Side-chain choices for a minibinder against lysozyme

The target was a lysozyme, an enzyme that cuts bacterial cell walls. The site was a mostly helical surface with a short loop, and the binder was a 94-residue miniprotein. All structures were computed rather than measured, as was every verdict on whether a change strengthened binding, weakened it or left it alone.

Target sequence: MKLSQRGKETLGVTDAVDISPYITTETAQNQFDALTSLATDIGIDAFRKSTLLKKHNLRCFSCVVAHFIVWGEKTGDKAKRNAEKEVYWYGY

Starting binder: MSEEALKIYEKALKRVDAEGPFKAIEIIELEDGLYAAMSVGTDPDDGTILHAVNIFNKDGTVLGVDAVDLKGMSEEEIMKILKEMVKKVYKELQ

Predicted structure:
């Protein structure tokens, strides 16, 4: 699975990191795009260790929504984390 | 909150939060057979305390979700914010 063109445009992702090695559950394209956007911003090492990814792989999807908010508080980019959360939960 | 609404909420959580820590503080009935749950949970992995809103139908389908970190706030302030979030999420579903 790869970052979609719609994900690139909606979330403004450039030079996306490859998160596919760390995904262990069936993942919708909108979910994959949102996760890739976060990982590209925080770096693959932080992403693969994140509680957010762990919750996604456990299929705790509303946990994932909450953890996008946590990352927004940590990094200060709340608007982008909110956009990622919206794409992750609602899709396009 | 009614026992029926709580059972529907717990069913809805199992569908989207296989190991989610959230527990309802309050569930209110909305129009059109919808419910809104305002909840709190502690993430067992890192101890993060989060508050969440879920809007769900009688079948246990979650239609809307949002969350917020309300560190350092009183319960009264938290419930006020969560009720405002319910209104926002409900409006987004319209």
């Amino acid at each position: 699975m790869k970052l979609s063109q719609r994900g690139k445009e909606t979330l403004g992702v450039t030079d996306a990191v490859d998160i596919s090695p760390y995904i262990t559950t069936e993942t919708a394209q909108n979910q994959f795009d949102a996760l890739t956007s976060l990982a590209t911003d925080i770096g693959i090492d932080a992403f693969r260790k994140s509680t957010l990814l762990k919750k996604h792989n456990l299929r705790c999807f509303s946990c994932v929504v909450a953890h996008f908010i946590v990352w927004g508080e940590k990094t200060g980019d709340k608007a982008k984390r909110n956009a990622e959360k919206e794409v992750y939960w609602y899709g396009y | 909150m009614s026992e029926e609404a709580l059972k529907i909420y717990e069913k809805a959580l199992k569908r989207v939060d296989a190991e989610g820590p959230f527990k309802a503080i309050e569930i209110i009935e909305l129009e059109d057979g919808l419910y809104a749950a305002m909840s709190v949970g502690t993430d067992p992995d890192d101890g993060t305390i989060l508050h969440a809103v879920n809007i769900f139908n009688k079948d246990g389908t979650v239609l809307g979700v949002d969350a917020v970190d309300l560190k350092g706030m009183s319960e009264e302030e938290i419930m006020k914010i969560l009720k405002e979030m319910v209104k926002k999420v409900y409006k987004e579903l319209q």

Each candidate was made from the baseline, meaning the best design so far, and compared with it. Replacements were always in the binder.

The first candidate combined Asp17 to Asn with Lys88 to Glu. Asp17, in a loop, touched the target's Cys60 and hydrogen-bonded to its Ser62, while Lys88, in the second helix, lay near the target's like-charged Lys85. Predicted affinity fell sharply. No reliable bound arrangement emerged, so contacts could not explain the loss, and neither replacement could be blamed alone.

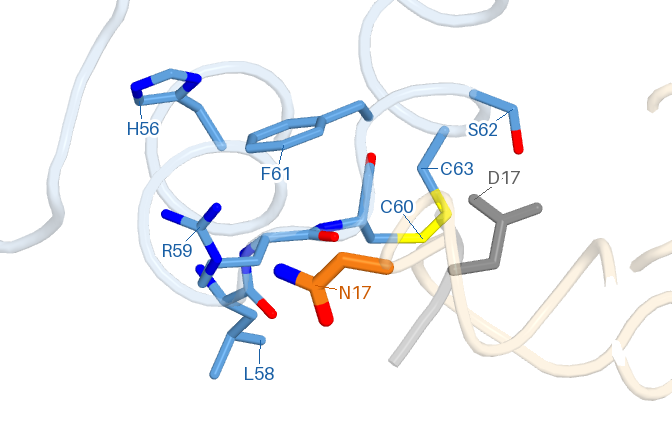
Asp17 to Asn, overlaid on the earlier pose beside target residues His56 and Leu58 through Cys63, with the old side chain gray, the new one orange and the target blue. Throughout, dashed lines are the polar contacts of just the one model drawn; the discussion ignores those that don't recur across predictions.

The next candidate paired Val16 to Gln with Glu92 to Lys. Val16, in the first helix, rested on target Trp89 and shared a backbone hydrogen bond with target Phe61. Glu92, in the second helix, sat near target Glu86. Predicted affinity rose greatly, and this became the baseline. Lys92 formed a salt bridge with Glu86 and lay against target Tyr90, while Gln16 only grazed the target and binder Asp17 lost its hydrogen bonds. Turning repulsion into attraction probably helped, though the replacements were not tested separately.

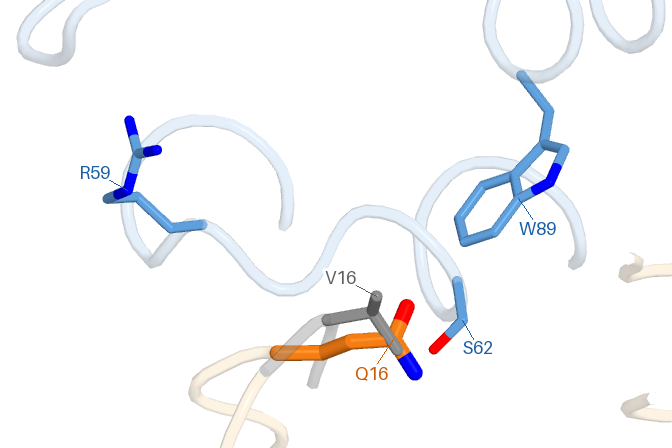
Val16 to Gln, with target Arg59, Ser62 and Trp89.

Gln16 to Leu changed a residue that skimmed the target from Arg59 to Ser62. Predicted affinity fell, so Gln stayed. Leucine settled against target Ser62 and Trp89, but this partly polar spot may have suited an amide better than a hydrocarbon.

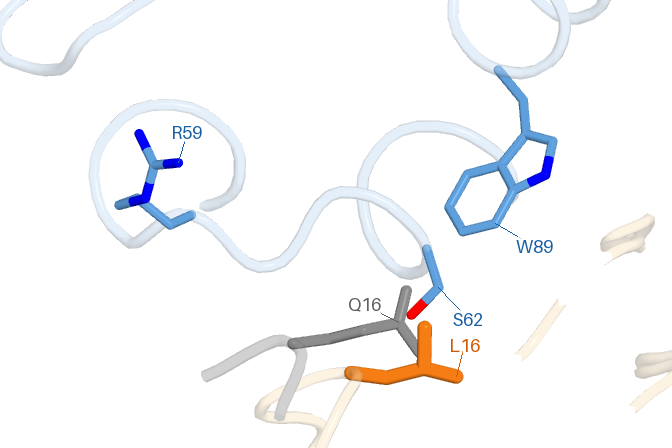
Gln16 to Leu, with target Arg59, Ser62 and Trp89.

Asp17 to Asn was then tried alone, with the aspartate now only brushing target Leu58 and Cys60. Predicted affinity rose, and Asn17 joined the baseline. It hydrogen-bonded to the backbone of Leu58, a plausible source of the gain, since an amide can donate a hydrogen bond where a charged aspartate cannot.

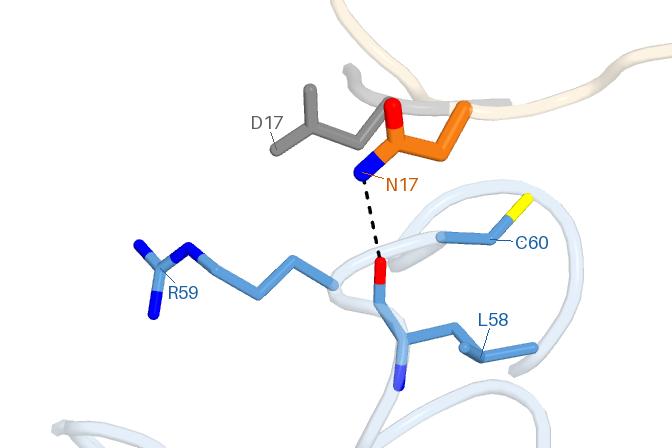
Asp17 to Asn, with target Leu58, Arg59 and Cys60.

Gln16 to Ile followed. In this baseline, the glutamine hydrogen-bonded to both the backbone and side chain of target Ser62. The result was a fall in predicted affinity. Isoleucine made only glancing contacts, and its side chain could not supply those bonds, which likely explained the drop.

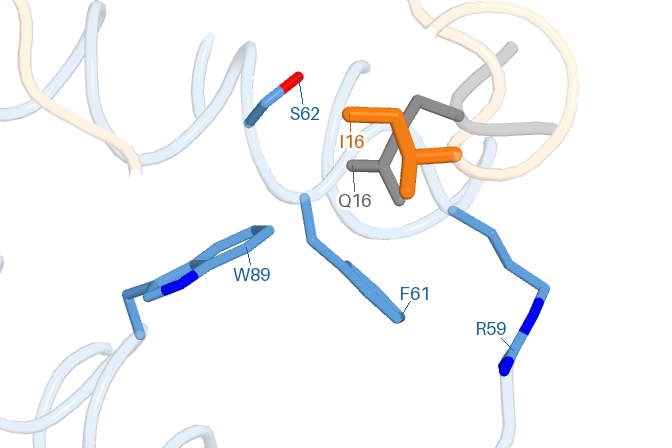
Gln16 to Ile, with target Arg59, Phe61, Ser62 and Trp89.

Gly41 to Tyr put a large ring on the second strand, where glycine had made no lasting target contact. Predicted affinity rose, and the replacement was carried forward. Tyrosine lay against target Cys63, Ala66 and His67 and hydrogen-bonded to the histidine, apparently filling unused space. Binder Phe22 also gained contact with target Ser62 and Cys63, while binder Leu50 shifted from target Val70 to Ile69.

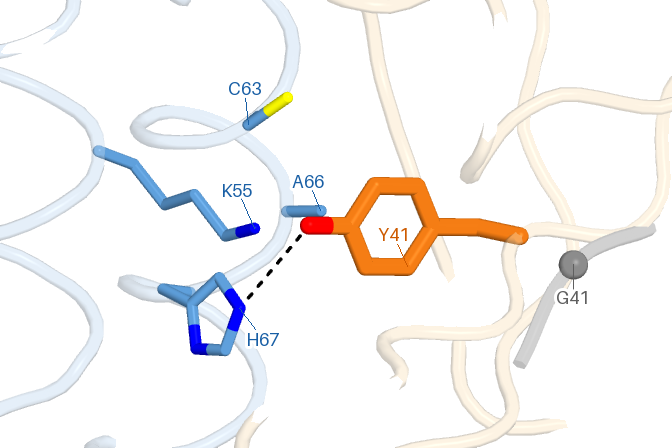
Gly41 to Tyr, with target Lys55, Cys63, Ala66 and His67.

Asn17 to Tyr came together with Asp43 to Ser. Asn17 bonded to the backbone of target Leu58, and Asp43, on the second strand, made a salt bridge with target Lys55 and a hydrogen bond with target His67. Predicted affinity held about level, leaving the baseline in place. Tyr17 leaned on target Arg59 and Cys60, while Ser43 hardly reached the target. New packing, including binder Pro21 on target Cys63, may have offset the lost polar bonds.

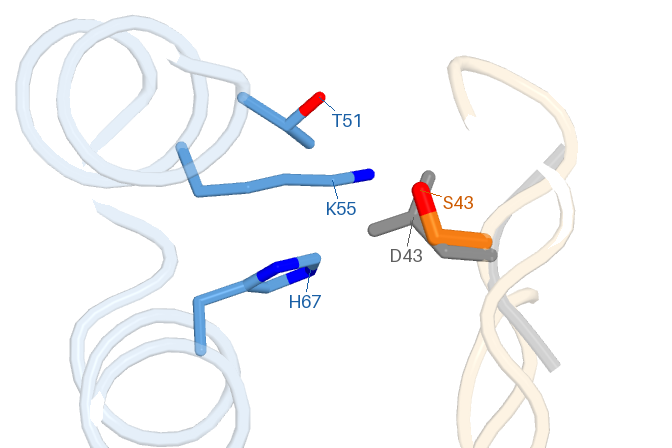
Asp43 to Ser, with target Thr51, Lys55 and His67.

Lys92 to Leu replaced the residue that paired with target Glu86 and touched target Tyr90. There was little change in predicted affinity, and Lys remained. Leucine kept the Tyr90 contact without the salt bridge, suggesting that a positive charge here was dispensable. Any earlier benefit at this position may have come mainly from removing glutamate or gaining that packing.

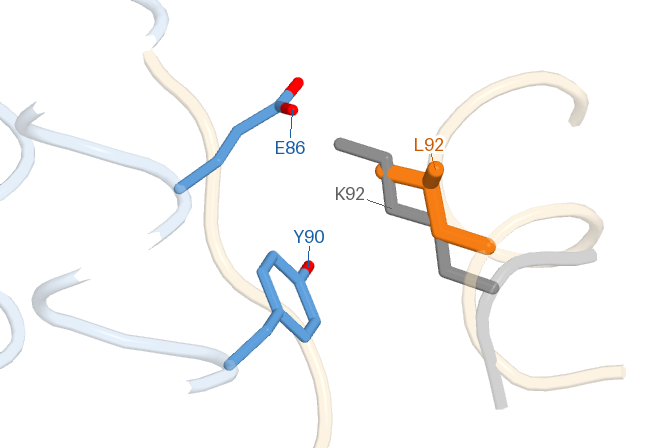
Lys92 to Leu, with target Glu86 and Tyr90.

Another candidate joined Leu50 to Met with Asp66 to Pro. Leu50, on the third strand, touched target Ala66 and Ile69. Asp66, on the fourth, formed a salt bridge with target Lys85 near target Glu86. Predicted affinity fell steeply. Methionine kept leucine's partners, but proline lost the salt bridge, and binder Val65 lost its backbone hydrogen bond to target Tyr90. Proline often distorts strands, making it the likelier cause, although it was never tested alone.

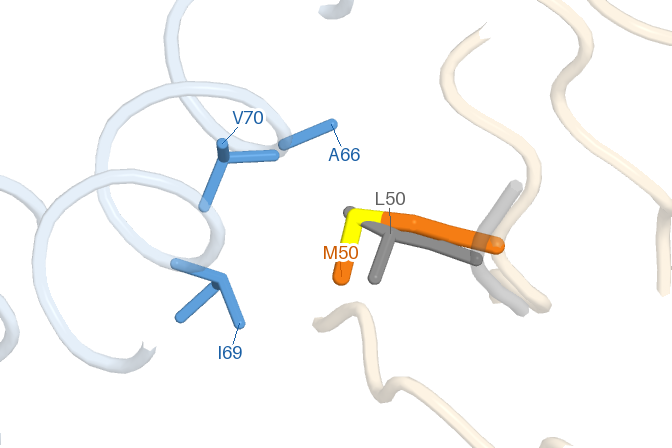
Leu50 to Met, with target Ala66, Ile69 and Val70.

Ala18 to Glu altered a loop residue in faint contact with target Cys60 and Cys63. Predicted affinity stayed about the same, and the baseline stood. Glutamate hydrogen-bonded to the target's backbone at Phe61 and Ser62 and to the Ser62 side chain. The cost of drawing a charge out of water may have cancelled those gains.

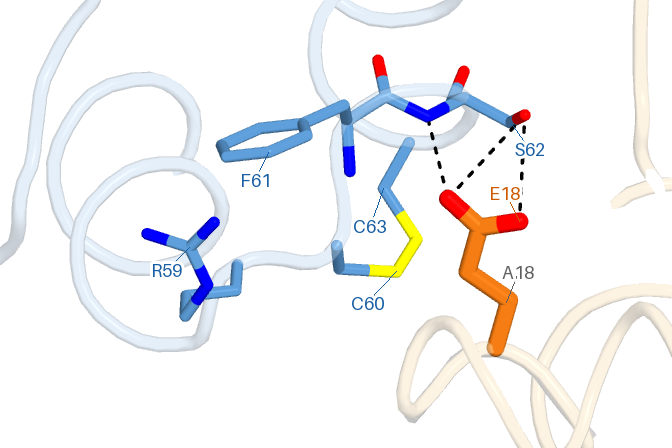
Ala18 to Glu, with target Arg59 through Cys63.

Gly64 to Tyr added a ring on the fourth strand, where glycine lightly touched target Trp89 and Tyr90. Predicted affinity fell. Although the ring packed against Tyr90, binder Lys92 lost its own contact there, so the two may have competed for room.

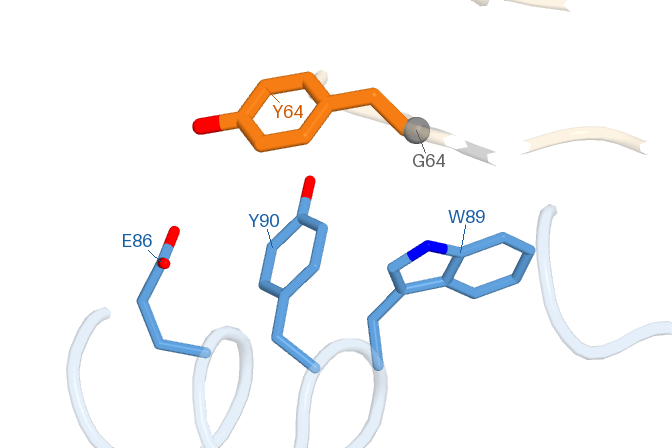
Gly64 to Tyr, with target Glu86, Trp89 and Tyr90.

Leu50 to Phe enlarged the side chain resting on target Ala66 and Ile69. This candidate's predicted affinity fell below the baseline's. Phenylalanine touched target Ile69 and Val70 but left Ala66, perhaps because a rigid ring fitted that surface less closely.

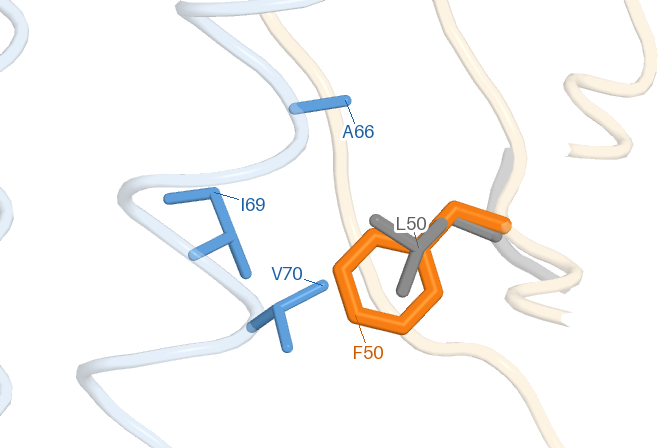
Leu50 to Phe, with target Ala66, Ile69 and Val70.

Phe22 to Leu was tested alongside Leu63 to Trp. Phe22, on the first strand, covered target Ser62 and Cys63, while Leu63, on the fourth, hydrogen-bonded through its backbone to target Trp89. Predicted affinity was essentially unchanged, and neither was kept. Leu22 only grazed Ser62, and Trp63 preserved the backbone bond, which presumably depended little on the side chain.

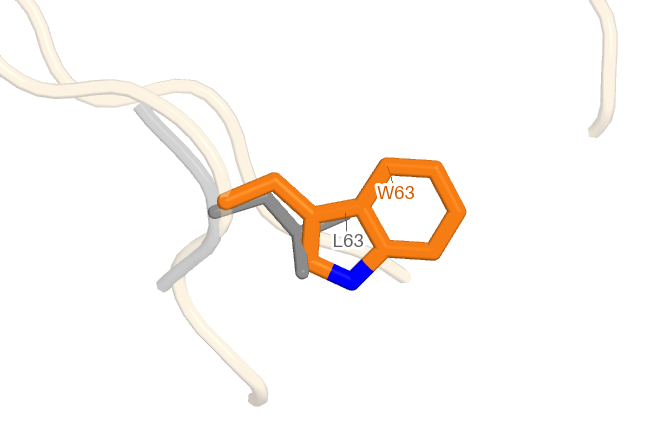
Leu63 to Trp, with no target residue close enough to draw.

Gly64 to Asn placed a modest polar side chain where glycine brushed target Trp89 and Tyr90. Predicted affinity fell. Asparagine touched Tyr90 with no evident loss elsewhere, so contacts did not explain the result. With tyrosine also disfavored, the position may have needed glycine's small size or backbone freedom.

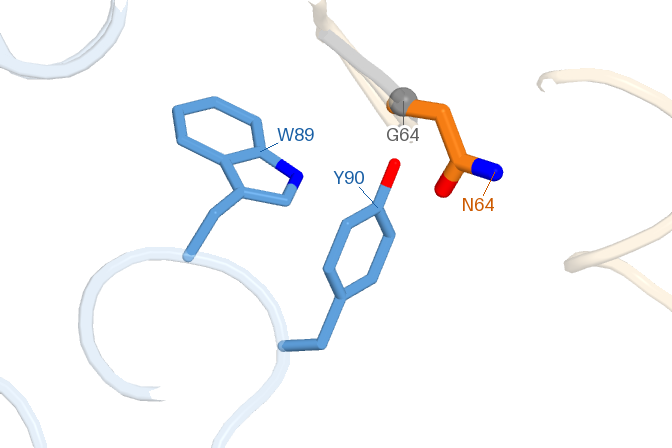
Gly64 to Asn, with target Trp89 and Tyr90.

Val62 to Ile lengthened a loop residue lying against target Trp89. Predicted affinity scarcely moved, and Val was retained. Isoleucine met the same ring, and its extra carbon seemed to add nothing.

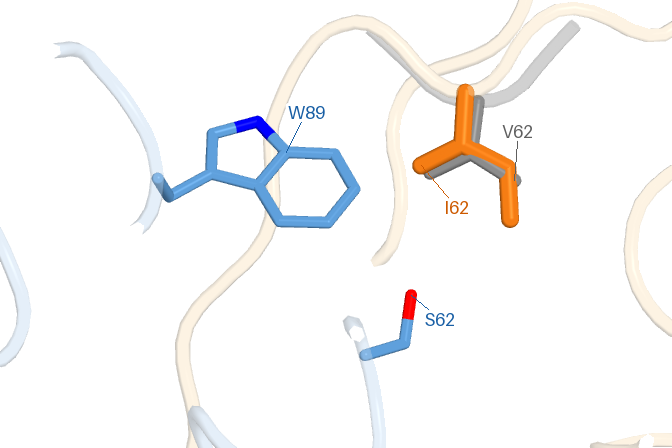
Val62 to Ile, with target Ser62 and Trp89.

Ala67 to Trp changed a fourth-strand residue that sat against target Ala66. A large fall in predicted affinity followed. Tryptophan reached target Ser62, Val65, Ala66 and Ile69, but the binder's Gln16 lost its bond to the Ser62 backbone, its Phe22 left target Cys63, and its Tyr41 stopped packing against target His67. The bulky ring probably wedged the surfaces apart.

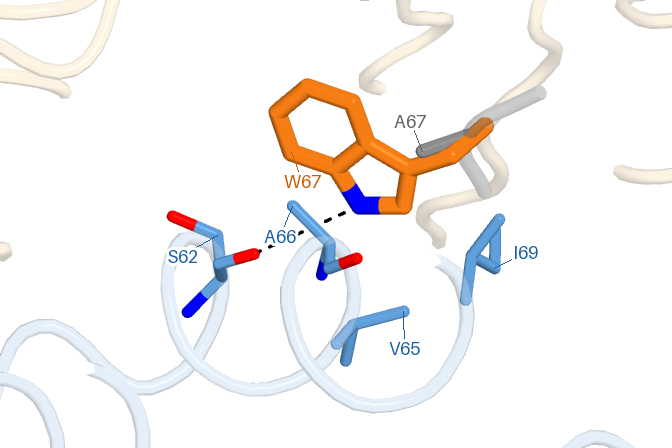
Ala67 to Trp, with target Ser62, Val65, Ala66 and Ile69.

The best design overall carried Val16 to Gln, Asp17 to Asn, Gly41 to Tyr and Glu92 to Lys, and its predicted affinity stood far above that of the start.

Final binder: MSEEALKIYEKALKRQNAEGPFKAIEIIELEDGLYAAMSVYTDPDDGTILHAVNIFNKDGTVLGVDAVDLKGMSEEEIMKILKEMVKKVYKKLQ

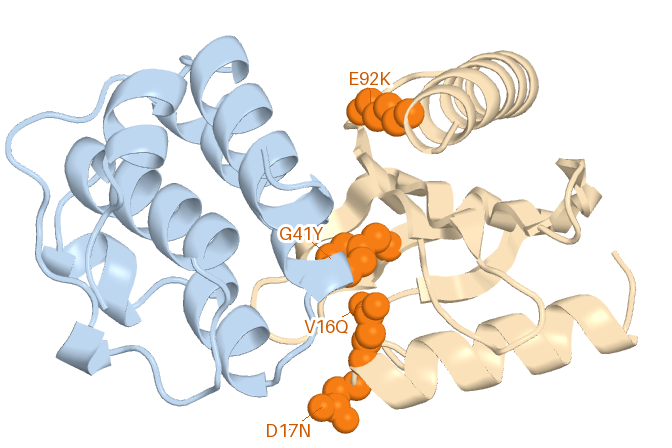
The final complex, with the target pale blue, the binder pale orange and side chains that differ from the start as orange spheres.

Against this target, the predictions favored amides at binder positions 16 and 17, bonding to target Ser62 and the Leu58 backbone. They favored tyrosine at 41 against target Cys63, Ala66 and His67, with leucine at 50 and a small alanine at 67 also meeting Ala66. Binder Asp43 and Asp45 faced the target's Lys55 and Lys54, although Asp43 could be lost in one paired change. The binder's fourth strand held target Trp89 and Tyr90 through backbone bonds from positions 63 and 65, and target Lys85 through Asp66. Valine or isoleucine served at binder position 62, and lysine or leucine at 92.

The predictions disfavored hydrophobic replacements at binder position 16, phenylalanine at 50, substitutes for glycine at 64 and bulk at 67. Less certainly, they argued against proline at 66 and an acid at 92. Extra contacts alone were no guarantee of higher predicted affinity, especially when they displaced existing ones.